Client: The target is a VapC9 PIN-like domain-containing protein, with this sequence: MEQSSKVAFDTNMLLNIARFNIDVFEETGKLLGKAEFVVPRQVIQELDKLSHNGPKTRKEANVAKILIEKRHVKIVENAEKGADEALRKMAPETIIATNDKELKNSVKKLNGKVLYLRQKKKLEIC

The starting binder is a nanobody: EVQLVESGGGLVQAGGSLRLSCVASGIILSKPLVAWYRQPPGNERDWVATIFGSTTDYADSVKGRFTVSRDNAKNTLYLQMNSLEPEDTATYYCWDNYNQIWGQGTLVTVSS

A model of the two together, with the target as the first chain:
């Protein structure tokens, strides 16, 4: 039994690390056991832009980038123009970590699984 | 097959300089996250320097002495090491996030 779950994270889920003092990668591992974490390049591009913005957003983006680097989270390439399209295309094979209702609905239409943050502190799958 | 090959290591006296290169075969190091690590003899692999998107970052022990850069046209990552100290003695590795691979390493020995 050597199956591990692959989980892709949207930008806001990564910003939640600083916002709510939660290591989303650690908590995902506790919930799913073995897990492979990935982030589409488009999400990295969003984080990079935010890391040069105003003070609060810059801090949140920088915390996310530090954790991605420290955990060797894989940055995946794709041909999509935007982060939502890139994430959607990874479903249903990859669990999509997002609280965005539109993206969640799209993933569910593909019979995919969504990992979301409930009450600003607990990750759950639907 | 994707490989990373480091070069430029060797023996250098304290206070000296070396420039390490990491050349990628069959891959492009223009991806958003590439890094240098080092492994001192008998110790674990330690982080040295990273290029992450538009930013660079360094371990405290090397700040001001080491500079990471890359040449995307040559698929090459560089580490310029100045003011070398005996504590910098290690095998130096490059790491590519895109392929999740390490190079084979290049040995740097700094003599006092």
């Amino acid at each position: 039994m050597e199956q591990s779950s692959k989980v892709a994270f949207d930008t806001n889920m990564l910003l939640n690390i600083a916002r709510f003092n939660i290591d989303v990668f650690e908590e995902t591992g506790k919930l799913l056991g073995k897990a492979e974490f990935v982030v589409p390049r488009q999400v990295i591009q969003e984080l990079d832009k935010l890391s040069h913005n105003g003070p609060k957003t810059r801090k949140e983006a920088n915390v996310a980038k530090i954790l991605i680097e420290k955990r060797h989270v894989k940055i995946v390439e794709n041909a999509e123009k935007g982060a939502d399209e890139a994430l959607r295309k990874m479903a249903p094979e990859t669990i999509i970590a997002t609280n965005d209702k539109e993206l969640k609905n799209s993933v569910k239409k593909l019979n995919g699984k969504v990992l979301y943050l409930r009450q600003k502190k607990k990750l759950e799958i639907c | 097959e994707v490989q990373l090959v480091e070069s430029g290591g060797g023996l250098v006296q304290a206070g000296g300089s070396l420039r390490l290169s990491c050349v990628a075969s069959g891959i492009i190091l223009s991806k958003p996250l590439v890094a240098w690590y080092r492994q001192p003899p008998g110790n674990e692999r330690d982080w040295v320097a990273t290029i992450f998107g538009s930013t660079t970052d360094y371990a405290d022990s090397v700040k001001g002495r080491f500079t990471v850069s890359r040449d995307n046209a040559k698929n090459t990552l560089y580490l310029q090491m100045n003011s070398l100290e005996p504590e910098d003695t290690a095998t130096y590795y490059c790491w590519d996030n895109y392929n999740q691979i390490w190079g084979q390493g290049t040995l740097v020995t700094v003599s006092s």

How does it sit on the target?

Consultant: It covers a patch of helices and an adjoining strand. In CDR1, P32 and L33 rest on target I75. In CDR2, F52 lies among target I44, K65, I68, E69 and I75, while T50 and S54 hydrogen-bond to target E69 and D48, respectively. In CDR3, N97 bonds to the backbone of target V73 and I75. Framework residues join in around target E69 and H72.

Numbering runs sequentially along each chain, without an antibody scheme. All structures and binding outcomes here are computational estimates, and none has been measured.

Client: Does the P32I+Y98R variant hold on to the target more tightly?

Consultant: Seemingly not; its predicted grip loosens. Binder P32 originally touches target I75, while Y98 lies against target E77 and bonds through its backbone to target K74. Arginine near a glutamate sounds attractive, but the variant has no reliable pose to show such a pairing or which edit is responsible.

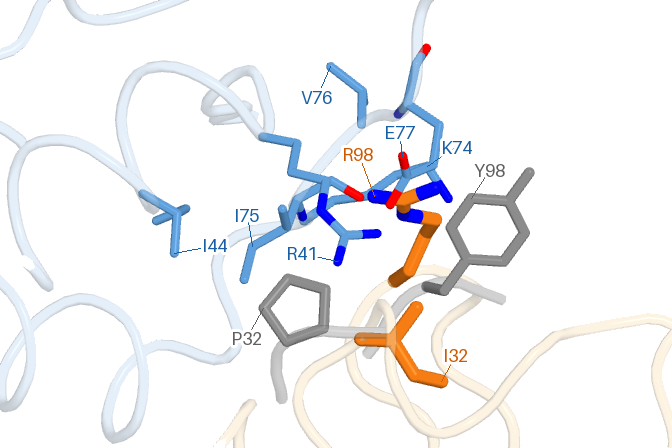
P32I+Y98R on the earlier pose, with old side chains gray, new ones orange, and target R41, I44, K74, I75, V76 and E77 blue. The close-ups each come from a single predicted structure, whose polar contacts are dashed; a bond that most other predictions lack is treated as absent in the text.

Client: Back on the starting design, does P32D+G53L help or hurt?

Consultant: It helps greatly in the prediction, making this the best design so far. Binder D32 keeps the contact with target I75 and adds a salt bridge to R41. Binder G53 only grazed target D48, whereas leucine covers I44, Q45 and D48 on that helix. Binder T55 also gains a hydrogen bond to target K65. Charge pairing and added burial may both contribute, and both edits carry forward.

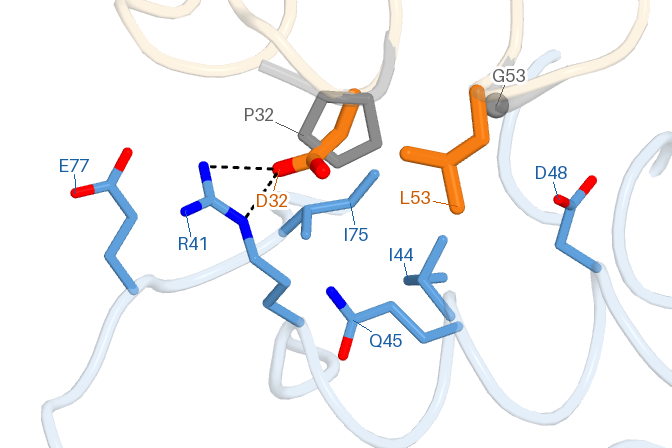
P32D+G53L beside target R41, I44, Q45, D48, I75 and E77.

Client: Is F52Y+Y98H predicted to improve on the best design so far?

Consultant: No, it is a large step backward, with no dependable pose. Binder F52 sits among target I44, K65, I68 and I75, where an added hydroxyl might be buried without a partner. Histidine could also disturb the packing of binder position 98 on target E77.

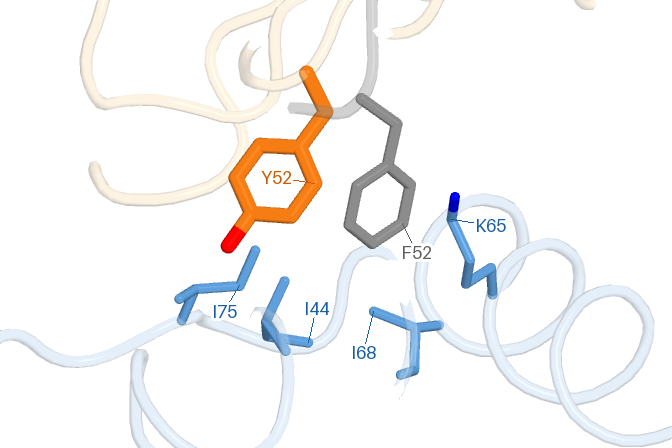
F52Y on the earlier pose, among target I44, K65, I68 and I75.

Client: True or false: F52D+S54N would boost affinity for the target.

Consultant: False; predicted affinity falls sharply, and the binder cannot be placed with confidence. Aspartate would bring a charge into the largely hydrophobic surroundings of F52, which is probably costly. Replacing binder S54 also risks its hydrogen bonds to target D48 and H52.

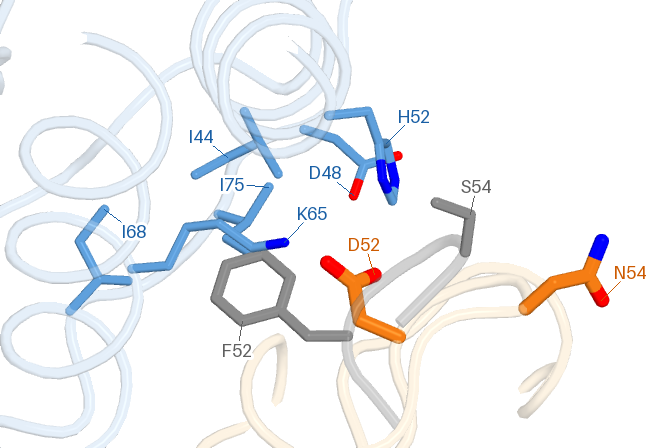
F52D+S54N on the earlier pose, with target I44, D48, H52, K65, I68 and I75.

Client: If D32V+L53G were made, would binding suffer?

Consultant: Yes, modelled binding would suffer badly. No trustworthy pose emerges, but valine cannot form the salt bridge to target R41, and glycine has no side chain to cover target I44, Q45 and D48. Both losses plausibly matter.

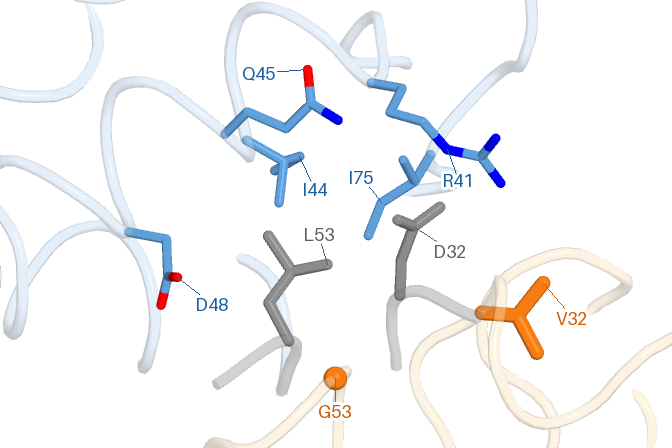
D32V+L53G on the earlier pose, with target R41, I44, Q45, D48 and I75.

Client: Summarise the binding consequence of L33I.

Consultant: Greatly reduced binding is predicted, without a settled pose. Binder L33 lies by target E69 and I75. Isoleucine is the same size but branches closer to the backbone, so this lone edit suggests the position is sensitive to shape.

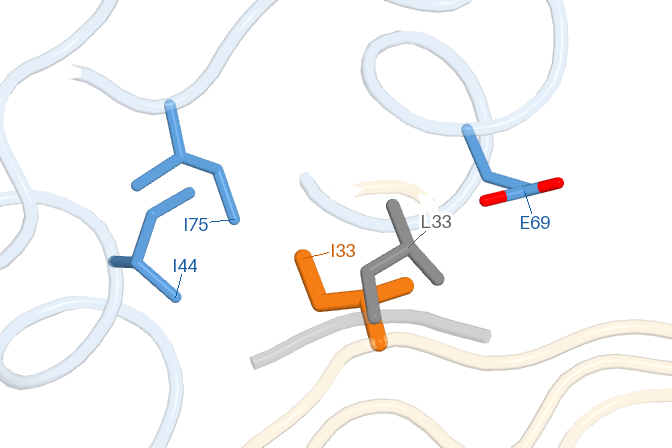
L33I beside target I44, E69 and I75.

Client: Does the D32E+L53Y variant grip the target more tightly?

Consultant: Seemingly not; its computed grip loosens severely, and its placement is uncertain. Glutamate keeps the charge of binder D32, but its extra length may misalign the bridge to target R41. Tyrosine may be too bulky where binder L53 meets the target helix.

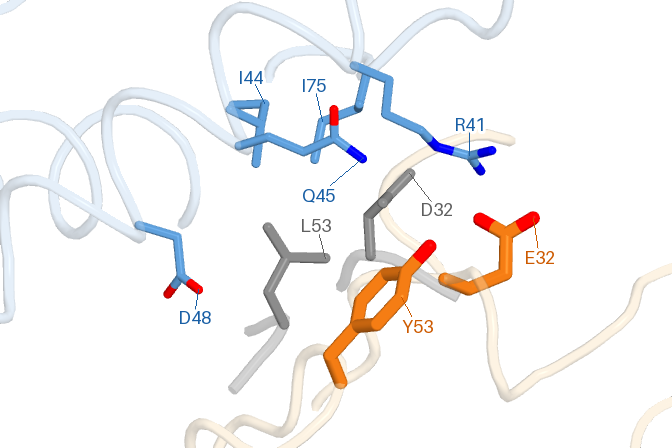
D32E+L53Y on the earlier pose, with target R41, I44, Q45, D48 and I75.

Client: Does F52Q+Q100R help or hurt?

Consultant: It is predicted to hurt a great deal. Glutamine puts a polar amide where binder F52 meets the target's isoleucines. Arginine replaces binder Q100, which bonds to the backbone of target H72 and touches K74, so it might be repelled by that lysine. Without a credible pose, both explanations remain guesses.

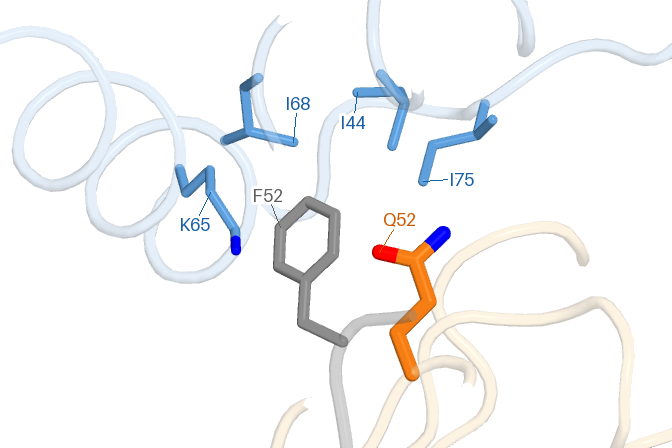
F52Q on the earlier pose, among target I44, K65, I68 and I75.

Client: Is F52M+Y98V expected to be an improvement?

Consultant: Yes, a predicted improvement, and both edits join the best design so far. Binder M52 keeps target I44 and K65 but gives up I68 and I75. Binder V98 retains the backbone bond to target K74 and the contact with E77, and now touches I75. Binder Q100 loses its bond to target H72. Flexible methionine and compact valine may fit more comfortably, though the contacts alone do not explain the gain.

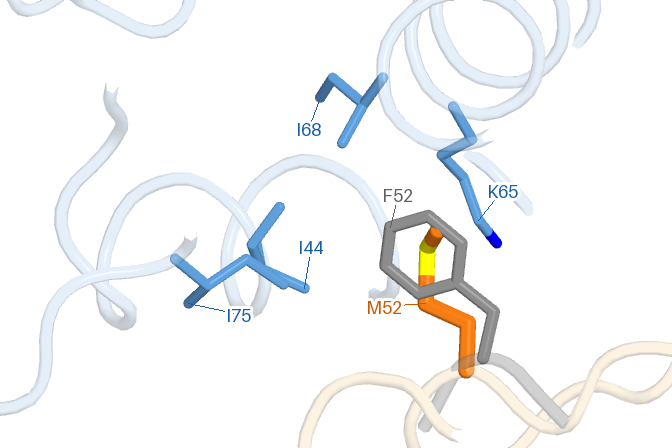
F52M among target I44, K65, I68 and I75.

Client: True or false: L33K would raise affinity.

Consultant: False; expected affinity drops steeply, and no clear pose remains. Binder L33 rests on target I75. Although target E69 offers an opposite charge nearby, lysine may be too long to use it, or too costly to bury beside isoleucine.

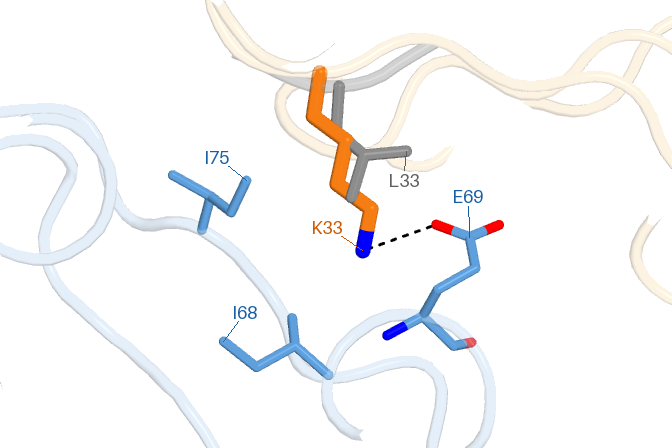
L33K beside target I68, E69 and I75.

Client: Would binding suffer with L53V+T55L?

Consultant: Yes, predicted binding would suffer. The shorter binder V53 touches target D48 but no longer reaches I44 or Q45. Binder L55 leans on target K65 without threonine's hydrogen bond. Elsewhere, binder S54 gains a backbone bond to target D48, while W102 loses touch with target H72. The losses apparently outweigh the gain.

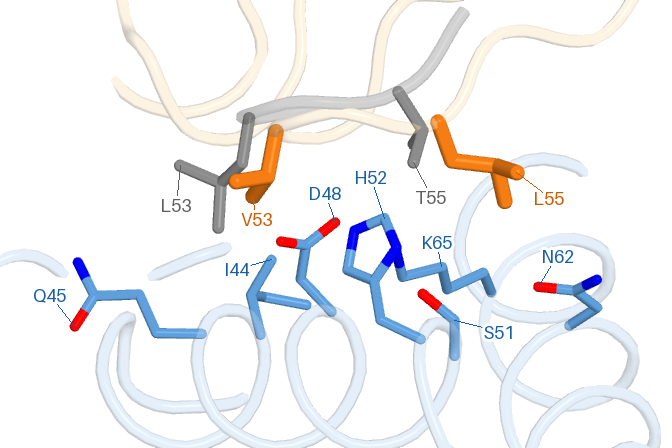
L53V+T55L with target I44, Q45, D48, S51, H52, N62 and K65.

Client: Sum up what D32F+L53S does to binding.

Consultant: Much weaker binding is predicted, with no convincing pose. Phenylalanine removes the like-charge encounter between binder D32 and target E77, but also the salt bridge to target R41. Serine probably covers far less of the target helix than binder L53 does.

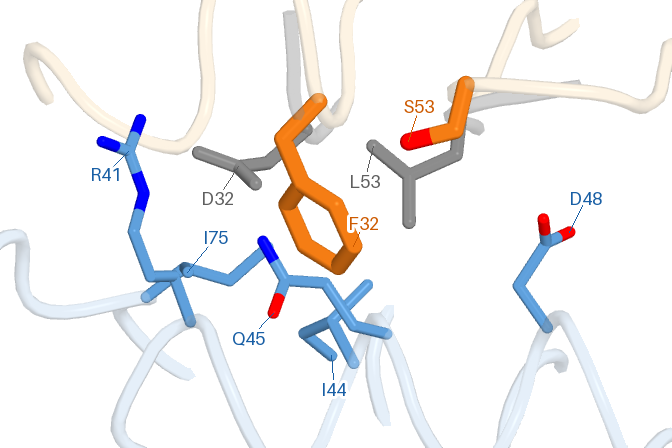
D32F+L53S on the earlier pose, with target R41, I44, Q45, D48 and I75.

Client: Does the A35K variant hold on more tightly?

Consultant: Seemingly not; its modelled hold is far looser, and its position is unresolved. Binder A35 only brushes target E69. Lysine might seem a natural partner, but there may be no room for a long, charged side chain where a methyl group sat.

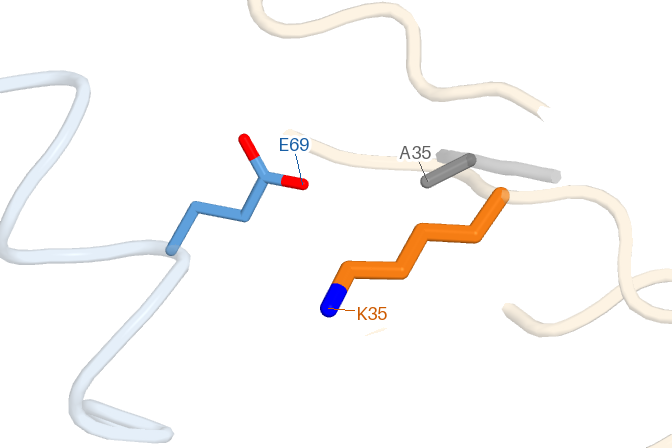
A35K beside target E69.

Client: Does Q100Y help or hurt?

Consultant: It hurts predicted binding severely. In the best design so far, binder Q100 simply rests against target K74. A rigid ring may fit poorly there, but that modest contact does not explain so large a loss, and there is no reliable new pose to inspect.

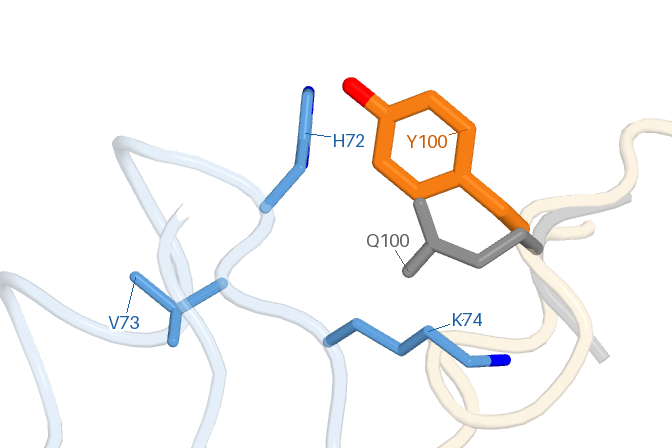
Q100Y on the earlier pose, with target H72, V73 and K74.

Client: Is D32E+N97R predicted to beat the best design so far?

Consultant: No, it is a major step backward, leaving the pose in doubt. Binder N97 bonds to the backbone of target V73 and I75, a geometry that the much longer arginine is unlikely to reproduce. D32E may also disturb the bridge to target R41, but it again comes with another edit, so its own effect is unknown.

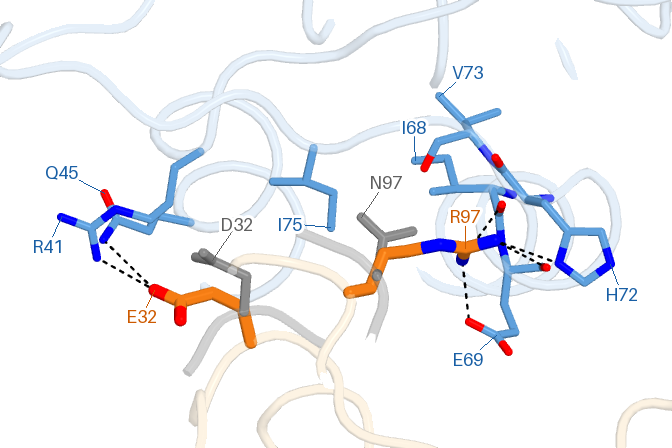
D32E+N97R with target R41, Q45, I68, E69, H72, V73 and I75.

Client: True or false: M52A+L53N would boost affinity.

Consultant: False; computed affinity goes far down, with no well-defined pose. Binder M52 and L53 together cover target I44 and its surroundings. Shrinking one and making the other polar probably strips away much of that hydrophobic packing.

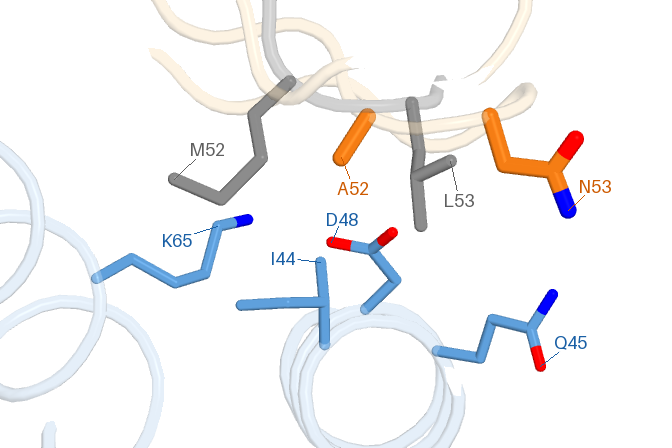
M52A+L53N with target I44, Q45, D48 and K65.

Client: If L33S were made, would binding suffer?

Consultant: No, predicted binding would actually improve greatly, making this the best design so far. Binder position 33 trades packing on target I75 for a hydrogen bond to E69. Binder W47 gains contacts with target I66 and K70, and S54 adds a backbone bond to target D48. Taken with isoleucine and lysine, this suggests a cramped site that tolerates leucine but prefers a small hydrogen-bond donor.

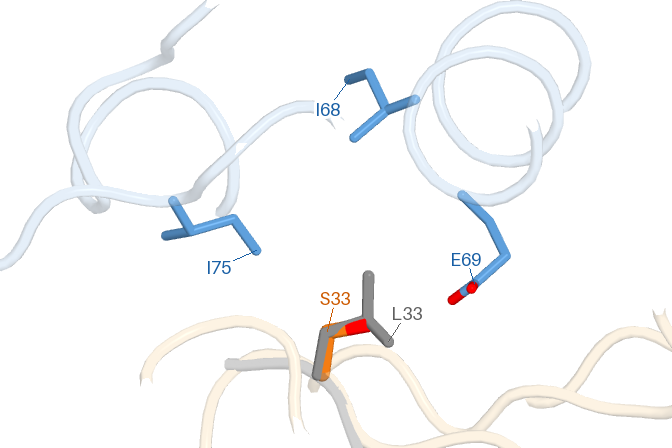
L33S beside target I68, E69 and I75.

Client: Summarise the effect of L53Y+N97W on binding.

Consultant: Sharply reduced binding is expected, and no firm pose is found. Tryptophan probably cannot replace the bonds from binder N97 to the backbone of target V73 and I75. Tyrosine may also crowd the target helix where binder L53 fits. Neither edit is kept.

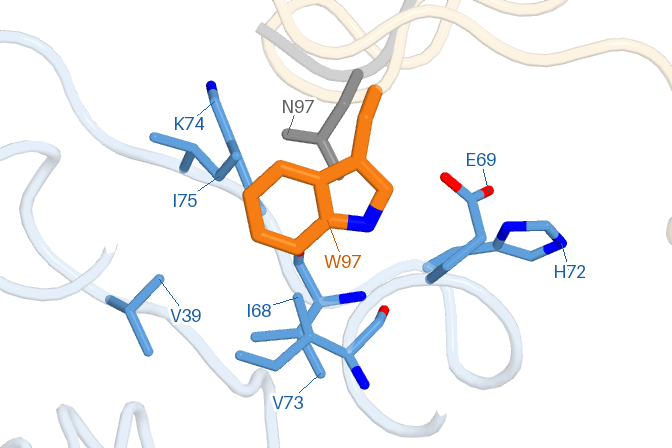
N97W on the earlier pose, with target V39, I68, E69, H72, V73, K74 and I75.

Client: Which design is best overall?

Consultant: The one carrying P32D+L33S+F52M+G53L+Y98V, which has a confidently modelled interface and is predicted to bind far better than the start. Its sequence is: EVQLVESGGGLVQAGGSLRLSCVASGIILSKDSVAWYRQPPGNERDWVATIMLSTTDYADSVKGRFTVSRDNAKNTLYLQMNSLEPEDTATYYCWDNVNQIWGQGTLVTVSS

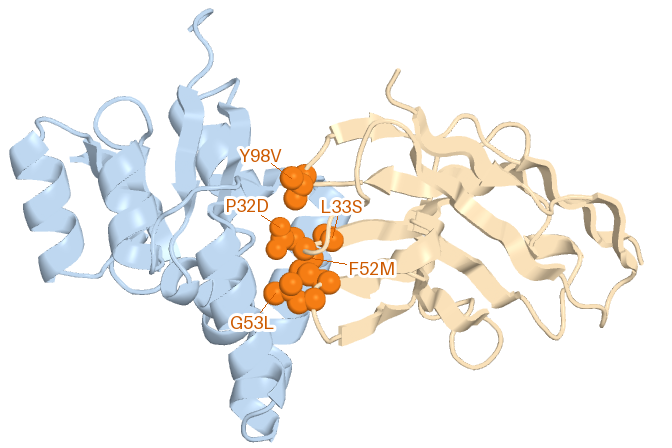
The whole final complex, with the target pale blue, the binder pale orange and side chains that differ from the start as orange spheres.

Client: What does this target want from a binder?

Consultant: In CDR1, the predictions favor aspartate at 32, paired with target R41 despite nearby E77, and serine at 33, joining binder Y37 and T50 in bonding to target E69. In CDR2, they favor methionine at 52 and leucine at 53 over target I44, with the hydroxyl-bearing S54 bonding to target D48 and H52, and T55 to target K65. In CDR3, they favor asparagine at 97 against the target backbone, a compact valine at 98 and glutamine retained at 100. Among the gains, only L33S is isolated; the others come in pairs.

The predictions disfavor isoleucine at binder position 33, lysine at 33 or 35, and tyrosine at 100. With less certainty, since the edits are paired, they also argue against losing the short acid at 32, putting polar or tiny residues at 52, shrinking or enlarging leucine at 53, and adding bulk at 97. A nearby opposite charge seems to help only when the side chain also fits.